User: An aspartate on a helix of my target offers a negative charge beside a patch of leucine, proline and alanine. The target is a HAD-IA family hydrolase from Actinomycetota, possibly one domain of it.

Target: MPGMPSAGPFDLVIFDHDGVLVDSEIIAMDLCASLLTEYGVPTTVDEAINVYLGGSLDTVMTAIENAGTVIDRDAFDARFHEELFDGFRRELNPIPGIRTLLEQLGAAAIPFVIASSGSSQRVSLGITTTKLVEFFPDHVITTRDHVERGKPFPDLFILAAKRAGIAPARCLVIEDSPHGIEAAHRAGMKVIGLSHRTPVARLAAADWIVTDAADILPLILVP

Starting minibinder: DEAARREYLRLLREARREVRRHPGDPPASVVEALLRYLERQVERNPEAVPMAPPLRVALRFIRAGEREGVDFSGARALVERLLRRAEAEER

Co-folded model of the target and the binder:
Amino acid sequence: MPGMPSAGPFDLVIFDHDGVLVDSEIIAMDLCASLLTEYGVPTTVDEAINVYLGGSLDTVMTAIENAGTVIDRDAFDARFHEELFDGFRRELNPIPGIRTLLEQLGAAAIPFVIASSGSSQRVSLGITTTKLVEFFPDHVITTRDHVERGKPFPDLFILAAKRAGIAPARCLVIEDSPHGIEAAHRAGMKVIGLSHRTPVARLAAADWIVTDAADILPLILVP
Amino acid sequence: DEAARREYLRLLREARREVRRHPGDPPASVVEALLRYLERQVERNPEAVPMAPPLRVALRFIRAGEREGVDFSGARALVERLLRRAEAEER
């Protein structure tokens, strides 16, 4: 009797990409620290994590400009992403335990999809380099490229549920960010906050918080 | 009750050992996750979480694995024993 959660609360699991499927944020923060330092804002990786984790690249560029360095923002953005994607190809890992969770969901016949604020290019590269792509055919991947408004607006999660044919009230979101938690709730969905890199305190609004992906499956399966 | 808690832990640990005899089988992975969850709840939460619902789910995945040819007879016997105990306590 695989798929007992269809008698329980959820018919679809919606995964965020960055910080949930792939451990991309440490690579991004290493790069932020390096570029900040190069552009005259000496920054350690720990400082970058404390200040910039979960934020936009605009914030990094503003910090450089505030320190007195004139930058070409389009060129900086292009360089950041080129170097970020090179970093993905060299060293991106899946989030610990996440591959096992995807295999377990398959065994339980629970469908799952991706909804990410990242570009389609970023998501495709992330799941390919971490060998998770076999779990996600293209039609189950919803990205920033598919919506006009990203998180914290609900649009991304609503579209992901619509594409799967599942009512929002039957969807469970796995997220690692305050904006993602807010987006899930605005979509009428429950959310598990996964605290791998993001401190538990920042995920306080989630319906459940876990620090280990191995603890997710029982929350899905047990009524 | 401490004696009930010790008995649950003993049976859960034995059931997990039986399930681990099937590494790499997806149904075994699901059952292991549920039994691990229960063991941690019993160890860390002296005001017991209801034991029967996760055990009912575990038993369903054991039976699904058996339909696919996995020999869960040892694990099933232990999970059934755990479930009977948990259901008696619900009353």
């Amino acid at each position: 009797m695989p798929g007992m959660p269809s008698a329980g609360p959820f018919d679809l699991v919606i995964f965020d990409h960055d910080g949930v499927l792939v451990d991309s944020e440490i690579i991004a923060m290493d790069l932020c620290a390096s570029l900040l330092t190069e552009y005259g804002v000496p920054t350690t990786v720990d400082e970058a994590i404390n200040v910039y984790l979960g934020g936009s690249l605009d914030t990094v560029m503003t910090a450089i400009e505030n320190a007195g360095t004139v930058i070409d923002r389009d060129a900086f953005d292009a360089r950041f992403h080129e170097e970020l994607f090179d970093g993905f190809r060299r060293e991106l890992n899946p989030i610990p335990g996440i591959r096992t969770l995807l295999e377990q969901l398959g065994a339980a016949a629970i469908p799952f999809v991706i909804a990410s604020s990242g570009s389609s290019q970023r998501v495709s590269l992330g799941i390919t380099t971490t060998k998770l792509v076999e779990f996600f055919p293209d039609h189950v991947i919803t990205t920033r490229d598919h919506v006009e408004r990203g998180k914290p607006f609900p649009d991304l999660f609503i579209l992901a549920a619509k594409r799967a044919g599942i009512a929002p009230a039957r969807c469970l979101v796995i997220e690692d960010s305050p904006h993602g938690i807010e987006a899930a709730h605005r979509a009428g969905m429950k959310v598990i906050g996964l605290s791998h890199r993001t401190p538990v305190a920042r995920l306080a609004a989630a319906d459940w918080i876990v620090t280990d992906a191995a603890d997710i499956l029982p929350l899905i399966l047990v009524p | 009750d401490e004696a009930a808690r010790r008995e649950y832990l003993r049976l859960l640990r034995e059931a997990r050992r039986e399930v681990r005899r099937h590494p790499g089988d997806p149904p075994a992975s699901v059952v292991e996750a549920l039994l691990r969850y229960l063991e941690r709840q019993v160890e860390r939460n002296p005001e017991a979480v209801p034991m029967a619902p996760p055990l009912r789910v575990a038993l369903r995945f054991i039976r699904a694995g058996e339909r696919e040819g996995v020999d869960f007879s040892g694990a099933r016997a232990l999970v059934e024993r755990l479930l009977r105990r948990a259901e008696a306590e619900e009353r």

Model: That aspartate is the target's Asp215, which pairs with Arg36 and Arg40 on the binder's helix 2, while helix 3 covers the target's Leu221 and Val222. All structures here are modeled, so every effect on binding is a prediction, not a measurement.

User: The binder's Pro54, in helix 3, rests on the target's Val222. Does P54A increase binding, decrease it or leave it unchanged?

Model: It increases predicted binding and becomes the running best. Ala54 keeps the Val222 contact and may simply suit the helix better.

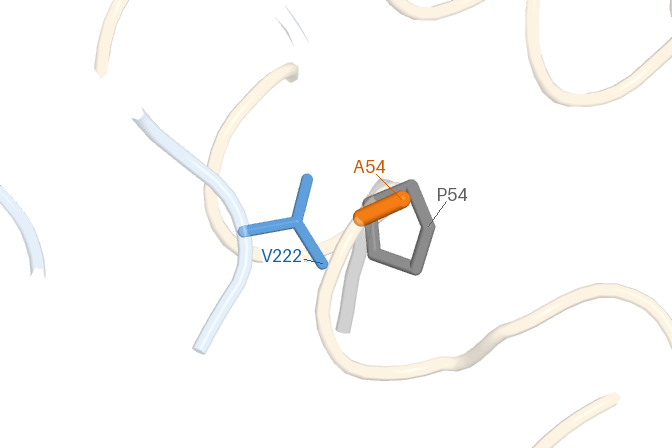
P54A beside Val222, with the old side chain gray, the new one orange and the target's residues blue. Only one of the repeated predictions is pictured each time, with dashes for its possible hydrogen bonds; the text follows the consensus of the predictions, so the two can differ.

User: In helix 2, Val30 touches the target's Gln104 and Leu217, and Arg36 forms salt bridges with its Asp212 and Asp215. Does the V30I, R36H mutant bind more or less avidly than the running best?

Model: Far less avidly, by prediction. Ile30 adds the target's Ala107 and Ala108, but His36 holds no steady contact. Losing the salt bridges is the likely cost, though the changes come together.

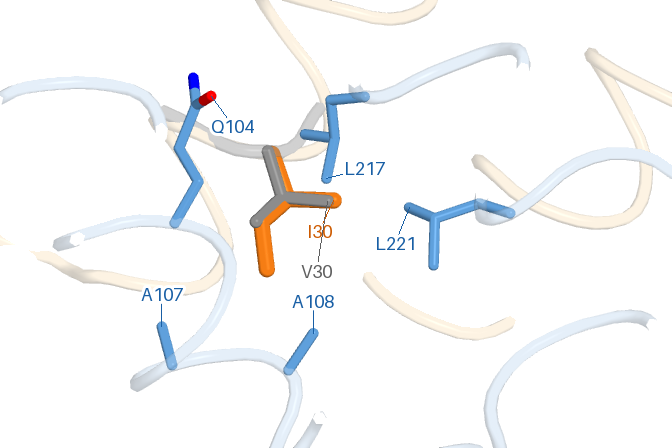
V30I with Gln104, Ala107, Ala108 and Leu217.

User: Tyr37, in helix 2, lies against the target's Pro218. Does the binder attach better after Y37R?

Model: No, it is predicted to attach far less well. It takes a different pose, with Arg37 touching the target's Ala7 and Ile110 and hydrogen bonding to the backbone of Ala108 and Ala109. A flat ring probably suits the proline better than a flexible, charged chain.

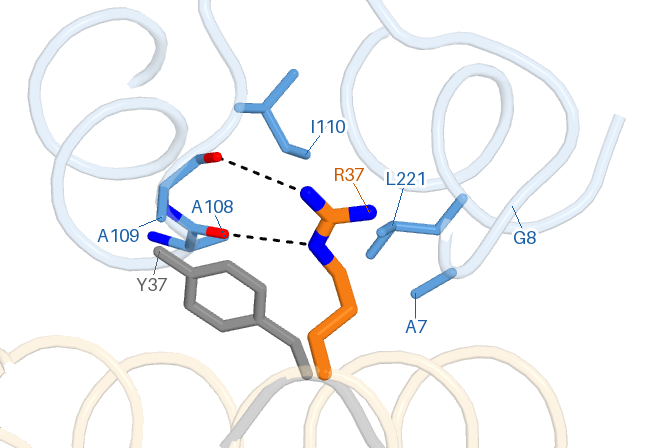
Y37R with Ala7, Ala108, Ala109 and Ile110.

User: Ala54 touches the target's Val222. In the running best, Arg60 of helix 3 meets the target's Pro5 and hydrogen bonds to its Ser6 backbone. How would you classify A54N with R60K?

Model: Predicted binding decreases. Both nonpolar contacts survive, and the binder's Val57 gains Val222, but the hydrogen bond goes. That loss, or a polar asparagine against valine, could be responsible.

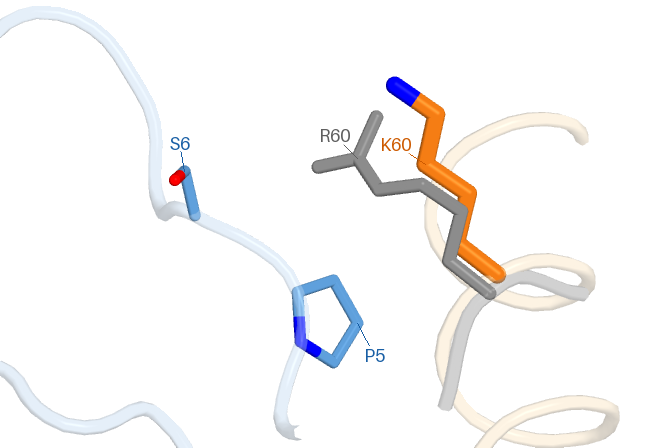
R60K with Pro5 and Ser6.

User: Arg36 bridges the target's Asp212 and Asp215. Is the R36K mutant more or less avid?

Model: Less avid, in the model. Lys36 only grazes the target's Asp212 and Ala214, while the binder's Pro26 loses Ala107 and Arg60 loses Pro5. Charge alone seems insufficient: arginine's longer, forked end can span two carboxylates.

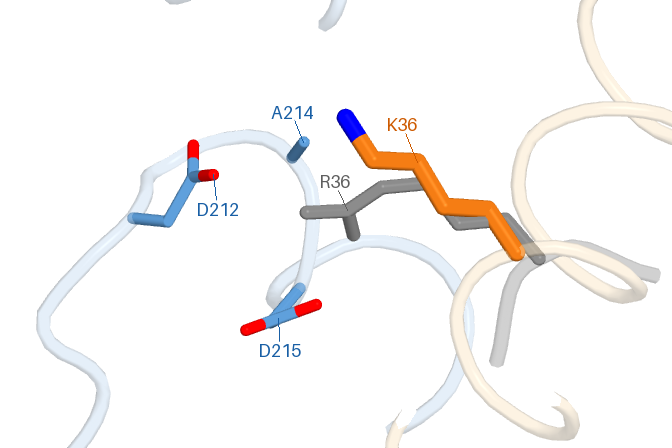
R36K with Asp212, Ala214 and Asp215.

User: Arg60 holds the target's Pro5 and Ser6, and Ala64, also in helix 3, brushes its Gly3 and Pro5. Is attachment better with R60L and A64H?

Model: No, it is expected to be weaker. Leu60 keeps Pro5, and His64 touches Met4 and hydrogen bonds to the Gly3 backbone. The Ser6 bond and the binder's Pro26 contact with Ala107 disappear, perhaps outweighing those gains.

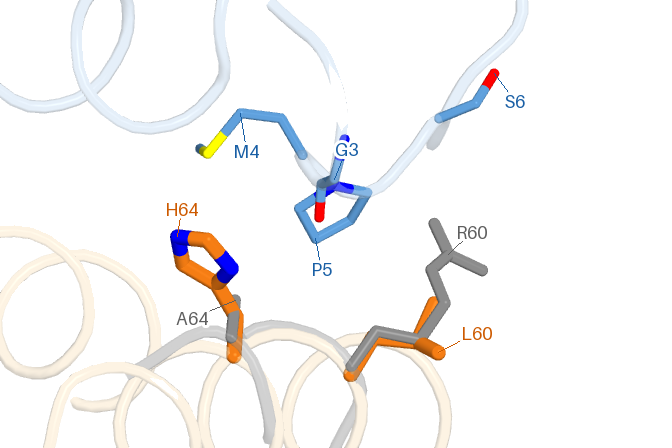
R60L and A64H with Gly3, Met4, Pro5 and Ser6.

User: Ala54 sits on the target's Val222, and Phe61 of helix 3 nestles among its Met4, Pro5, Ala108 and Leu221. What is the effect of A54E with F61N?

Model: A large predicted decrease. Neither new residue keeps a steady contact, and the pose shifts, separating Pro26 from Ala107, Leu34 from Pro218 and Arg36 from Asp212. Both changes put polar groups on a nonpolar surface, so either could be the cause.

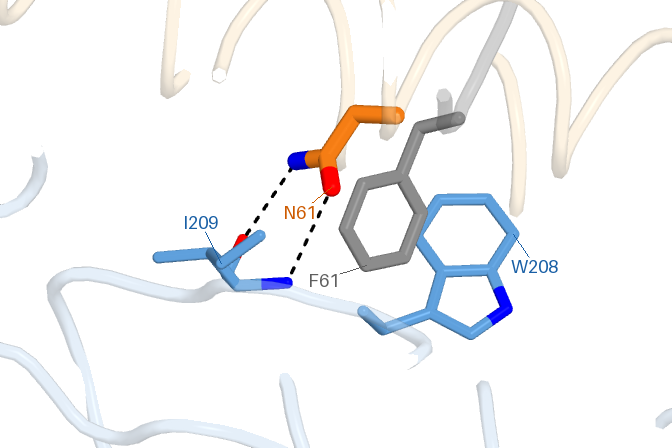
F61N with Trp208 and Ile209.

User: Val70, in a binder loop, has no steady target contact. Does V70S bind more or less avidly?

Model: About equally avidly, as computed. Ser70 makes no steady contact either, and the change is not kept.

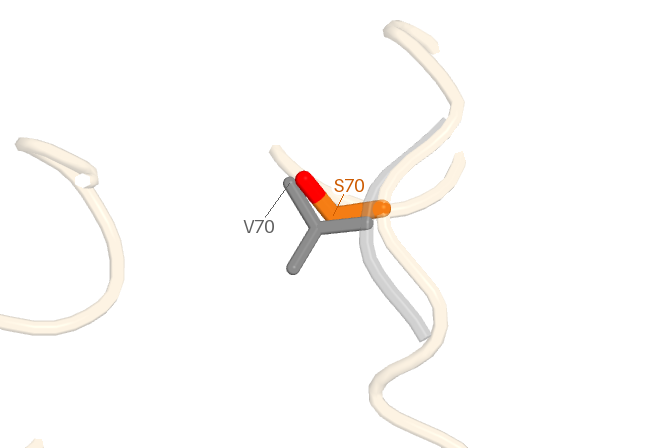
V70S, with no target residue near enough to draw.

User: Leu34, in helix 2, leans on the target's Pro218. Does L34I make the binder attach better?

Model: No, less well in the prediction. Ile34 leaves Pro218 and only skims Leu221, and the binder's Pro26 loses Ala107. Isoleucine branches nearer the backbone, which probably spoils the fit.

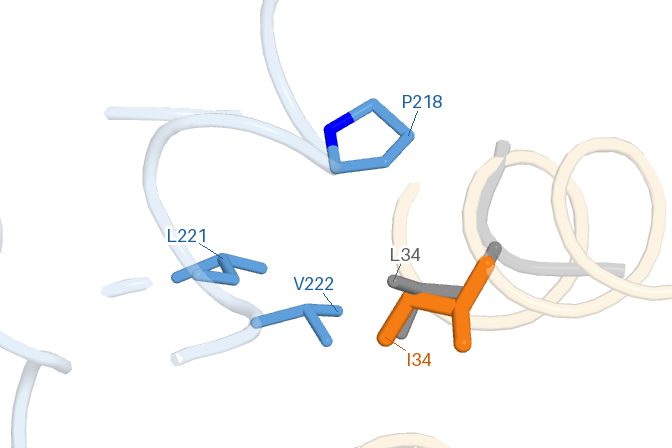
L34I with Pro218, Leu221 and Val222.

User: Val57 contacts the target's Leu221, and Glu68 brushes its Pro2, both from helix 3. How does binding respond to V57F with E68L?

Model: Predicted binding drops sharply, and the binder cannot be placed reliably. Phenylalanine may be too bulky at position 57, but no contacts are available to test that.

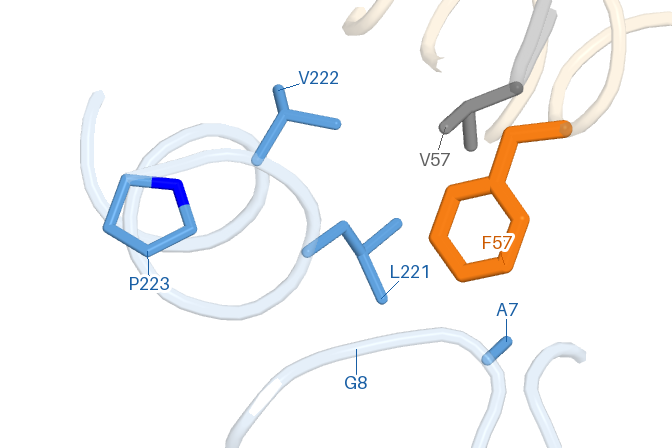
V57F with Leu221, Val222 and Pro223.

User: Tyr37 covers the target's Pro218, and Phe61 meets its Met4, Pro5, Ala108 and Leu221. Is the Y37T, F61Y mutant more or less avid?

Model: Far less avid, by prediction, with no trustworthy pose. Threonine removes a ring and tyrosine brings a hydroxyl to a nonpolar patch; either might disrupt the interface.

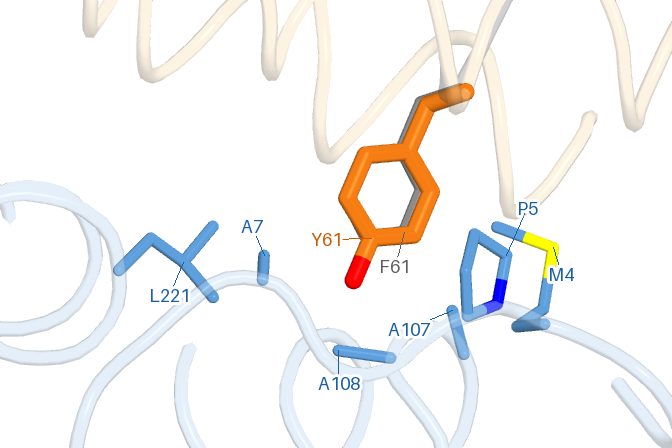
F61Y with Met4, Pro5, Ala108 and Leu221.

User: Val30 touches the target's Gln104 and Leu217, while the loop residue Glu47 has no steady partner. Does the binder attach better after V30I with E47G?

Model: Yes, it is predicted to attach better, and this becomes the running best. Ile30 adds Ala107 and Ala108, Gly47 has no steady contact, and the binder's Arg60 and Phe61 lose Pro5. The extra carbon plausibly fills space by the alanines, though a loop effect cannot be excluded. This also points to R36H as the problem in the earlier pair.

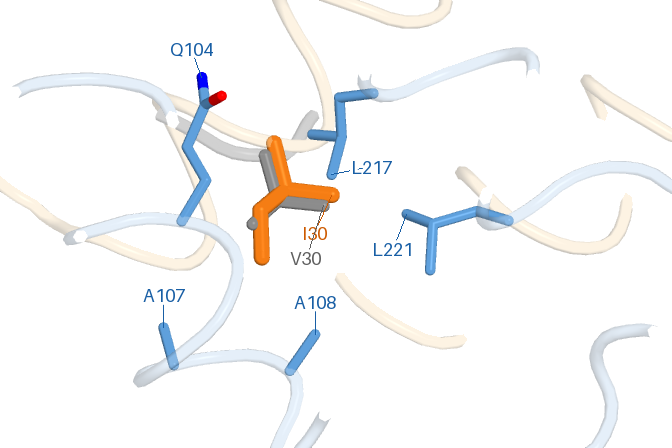
V30I with Gln104, Ala107, Ala108 and Leu217.

User: Gly74, in helix 4, makes no steady target contact. How would you classify G74A?

Model: Predicted binding is essentially unchanged. Ala74 also stays clear of the target and is not carried forward.

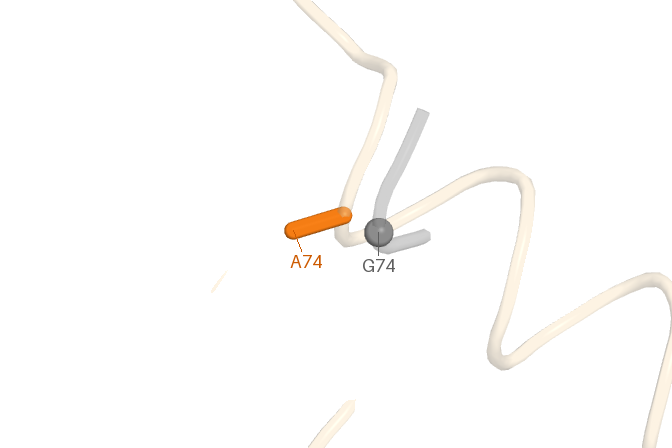
G74A, with no target residue near enough to draw.

User: Arg40, in helix 2, forms a salt bridge with the target's Asp215. Does R40Y bind more or less avidly?

Model: Less avidly, in the model. Tyr40 finds no steady partner, probably because a neutral ring cannot replace the charge pairing.

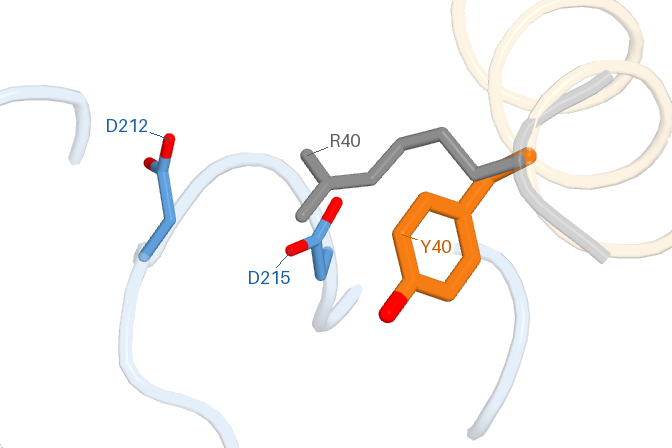
R40Y with Asp212 and Asp215.

User: Pro27, early in helix 2, has no steady target contact. Is attachment better after P27F?

Model: Yes, predicted attachment improves, making this the running best. Phe27 only grazes the target's Ala107, so the contacts do little to explain it.

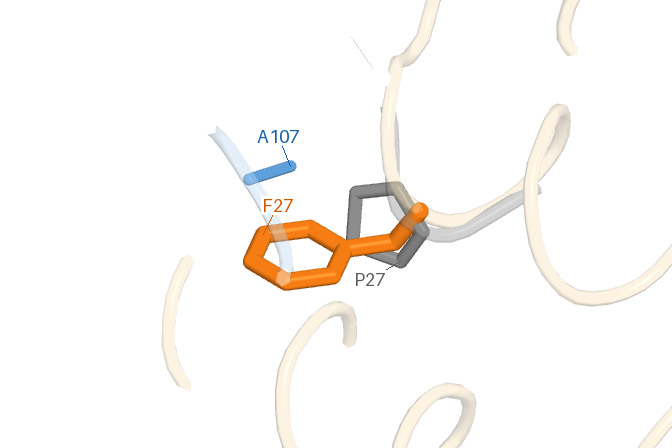
P27F beside Ala107.

User: Ser29, in helix 2, hydrogen bonds to the target's Gln104 through both backbone and side chain, and Leu34 rests on its Pro218. What do S29A and L34I do to binding?

Model: They greatly decrease it, as computed. Ala29 keeps only the backbone bond, Ile34 just brushes Pro218 and Leu221, and Ile30 loses Gln104, although Phe27 gains Met4 and Phe61 regains Pro5. L34I alone cost less in an earlier design, suggesting that the serine hydroxyl matters too.

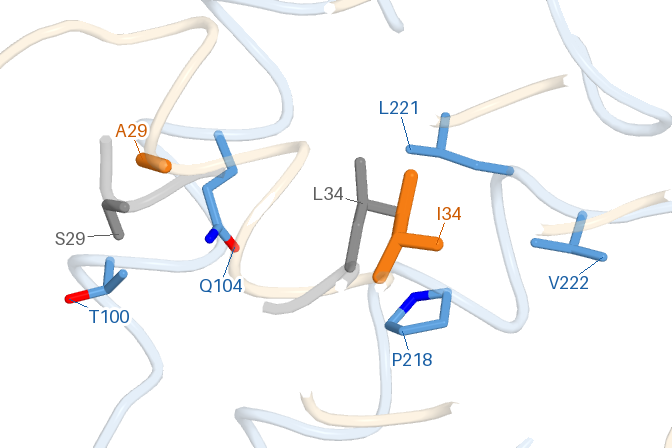
S29A and L34I with Gln104, Pro218 and Leu221.

User: Glu90, in helix 4, has no steady target contact. Is the E90A mutant more or less avid?

Model: About equally avid, by prediction. Ala90 is likewise away from the interface and is not kept.

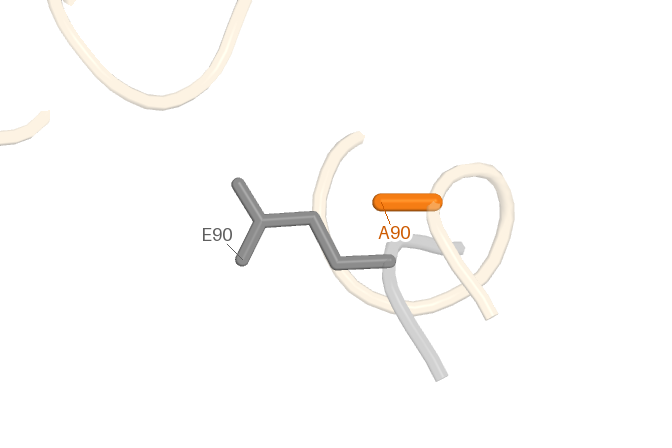
E90A, with no target residue near enough to draw.

User: Which design is best overall, and what does this target want?

Model: The best carries P27F, V30I, E47G and P54A. Its predicted binding is far better than the starting design's, with a confidently modeled interface.

Final minibinder: DEAARREYLRLLREARREVRRHPGDPFASIVEALLRYLERQVERNPGAVPMAPALRVALRFIRAGEREGVDFSGARALVERLLRRAEAEER

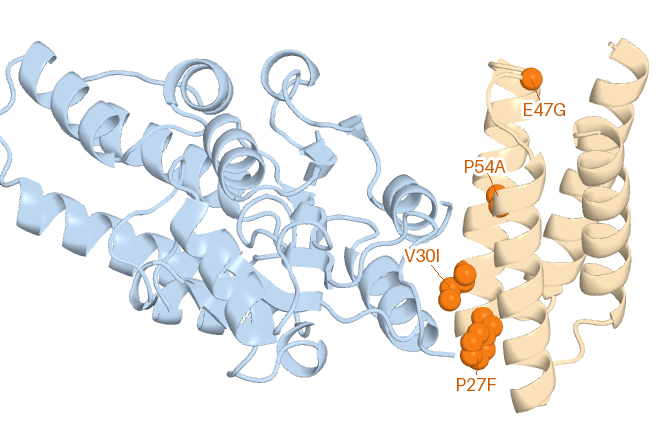
The final complex, with the target pale blue, the binder pale orange and the changed side chains as orange spheres.

The predictions favor binder arginines at 36 and 40, facing the target's Asp212 and Asp215, and serine at 29 to hydrogen bond with its Gln104. Between these polar anchors and along helix 3, they favor well-fitted nonpolar surfaces: Ile30 by the target's Ala107, Ala108 and Leu217, Leu34 and Tyr37 on its Pro218, Ala54 on its Val222, and Val57 and Phe61 on its Leu221. Phenylalanine at 27 is also favored, for unclear reasons.

They argue against replacing either arginine, even with lysine at 36, and against isoleucine at 34 or arginine at 37. Polar groups at 54 or 61 and bulk at 57 also look unfavorable, though that evidence comes only from paired changes.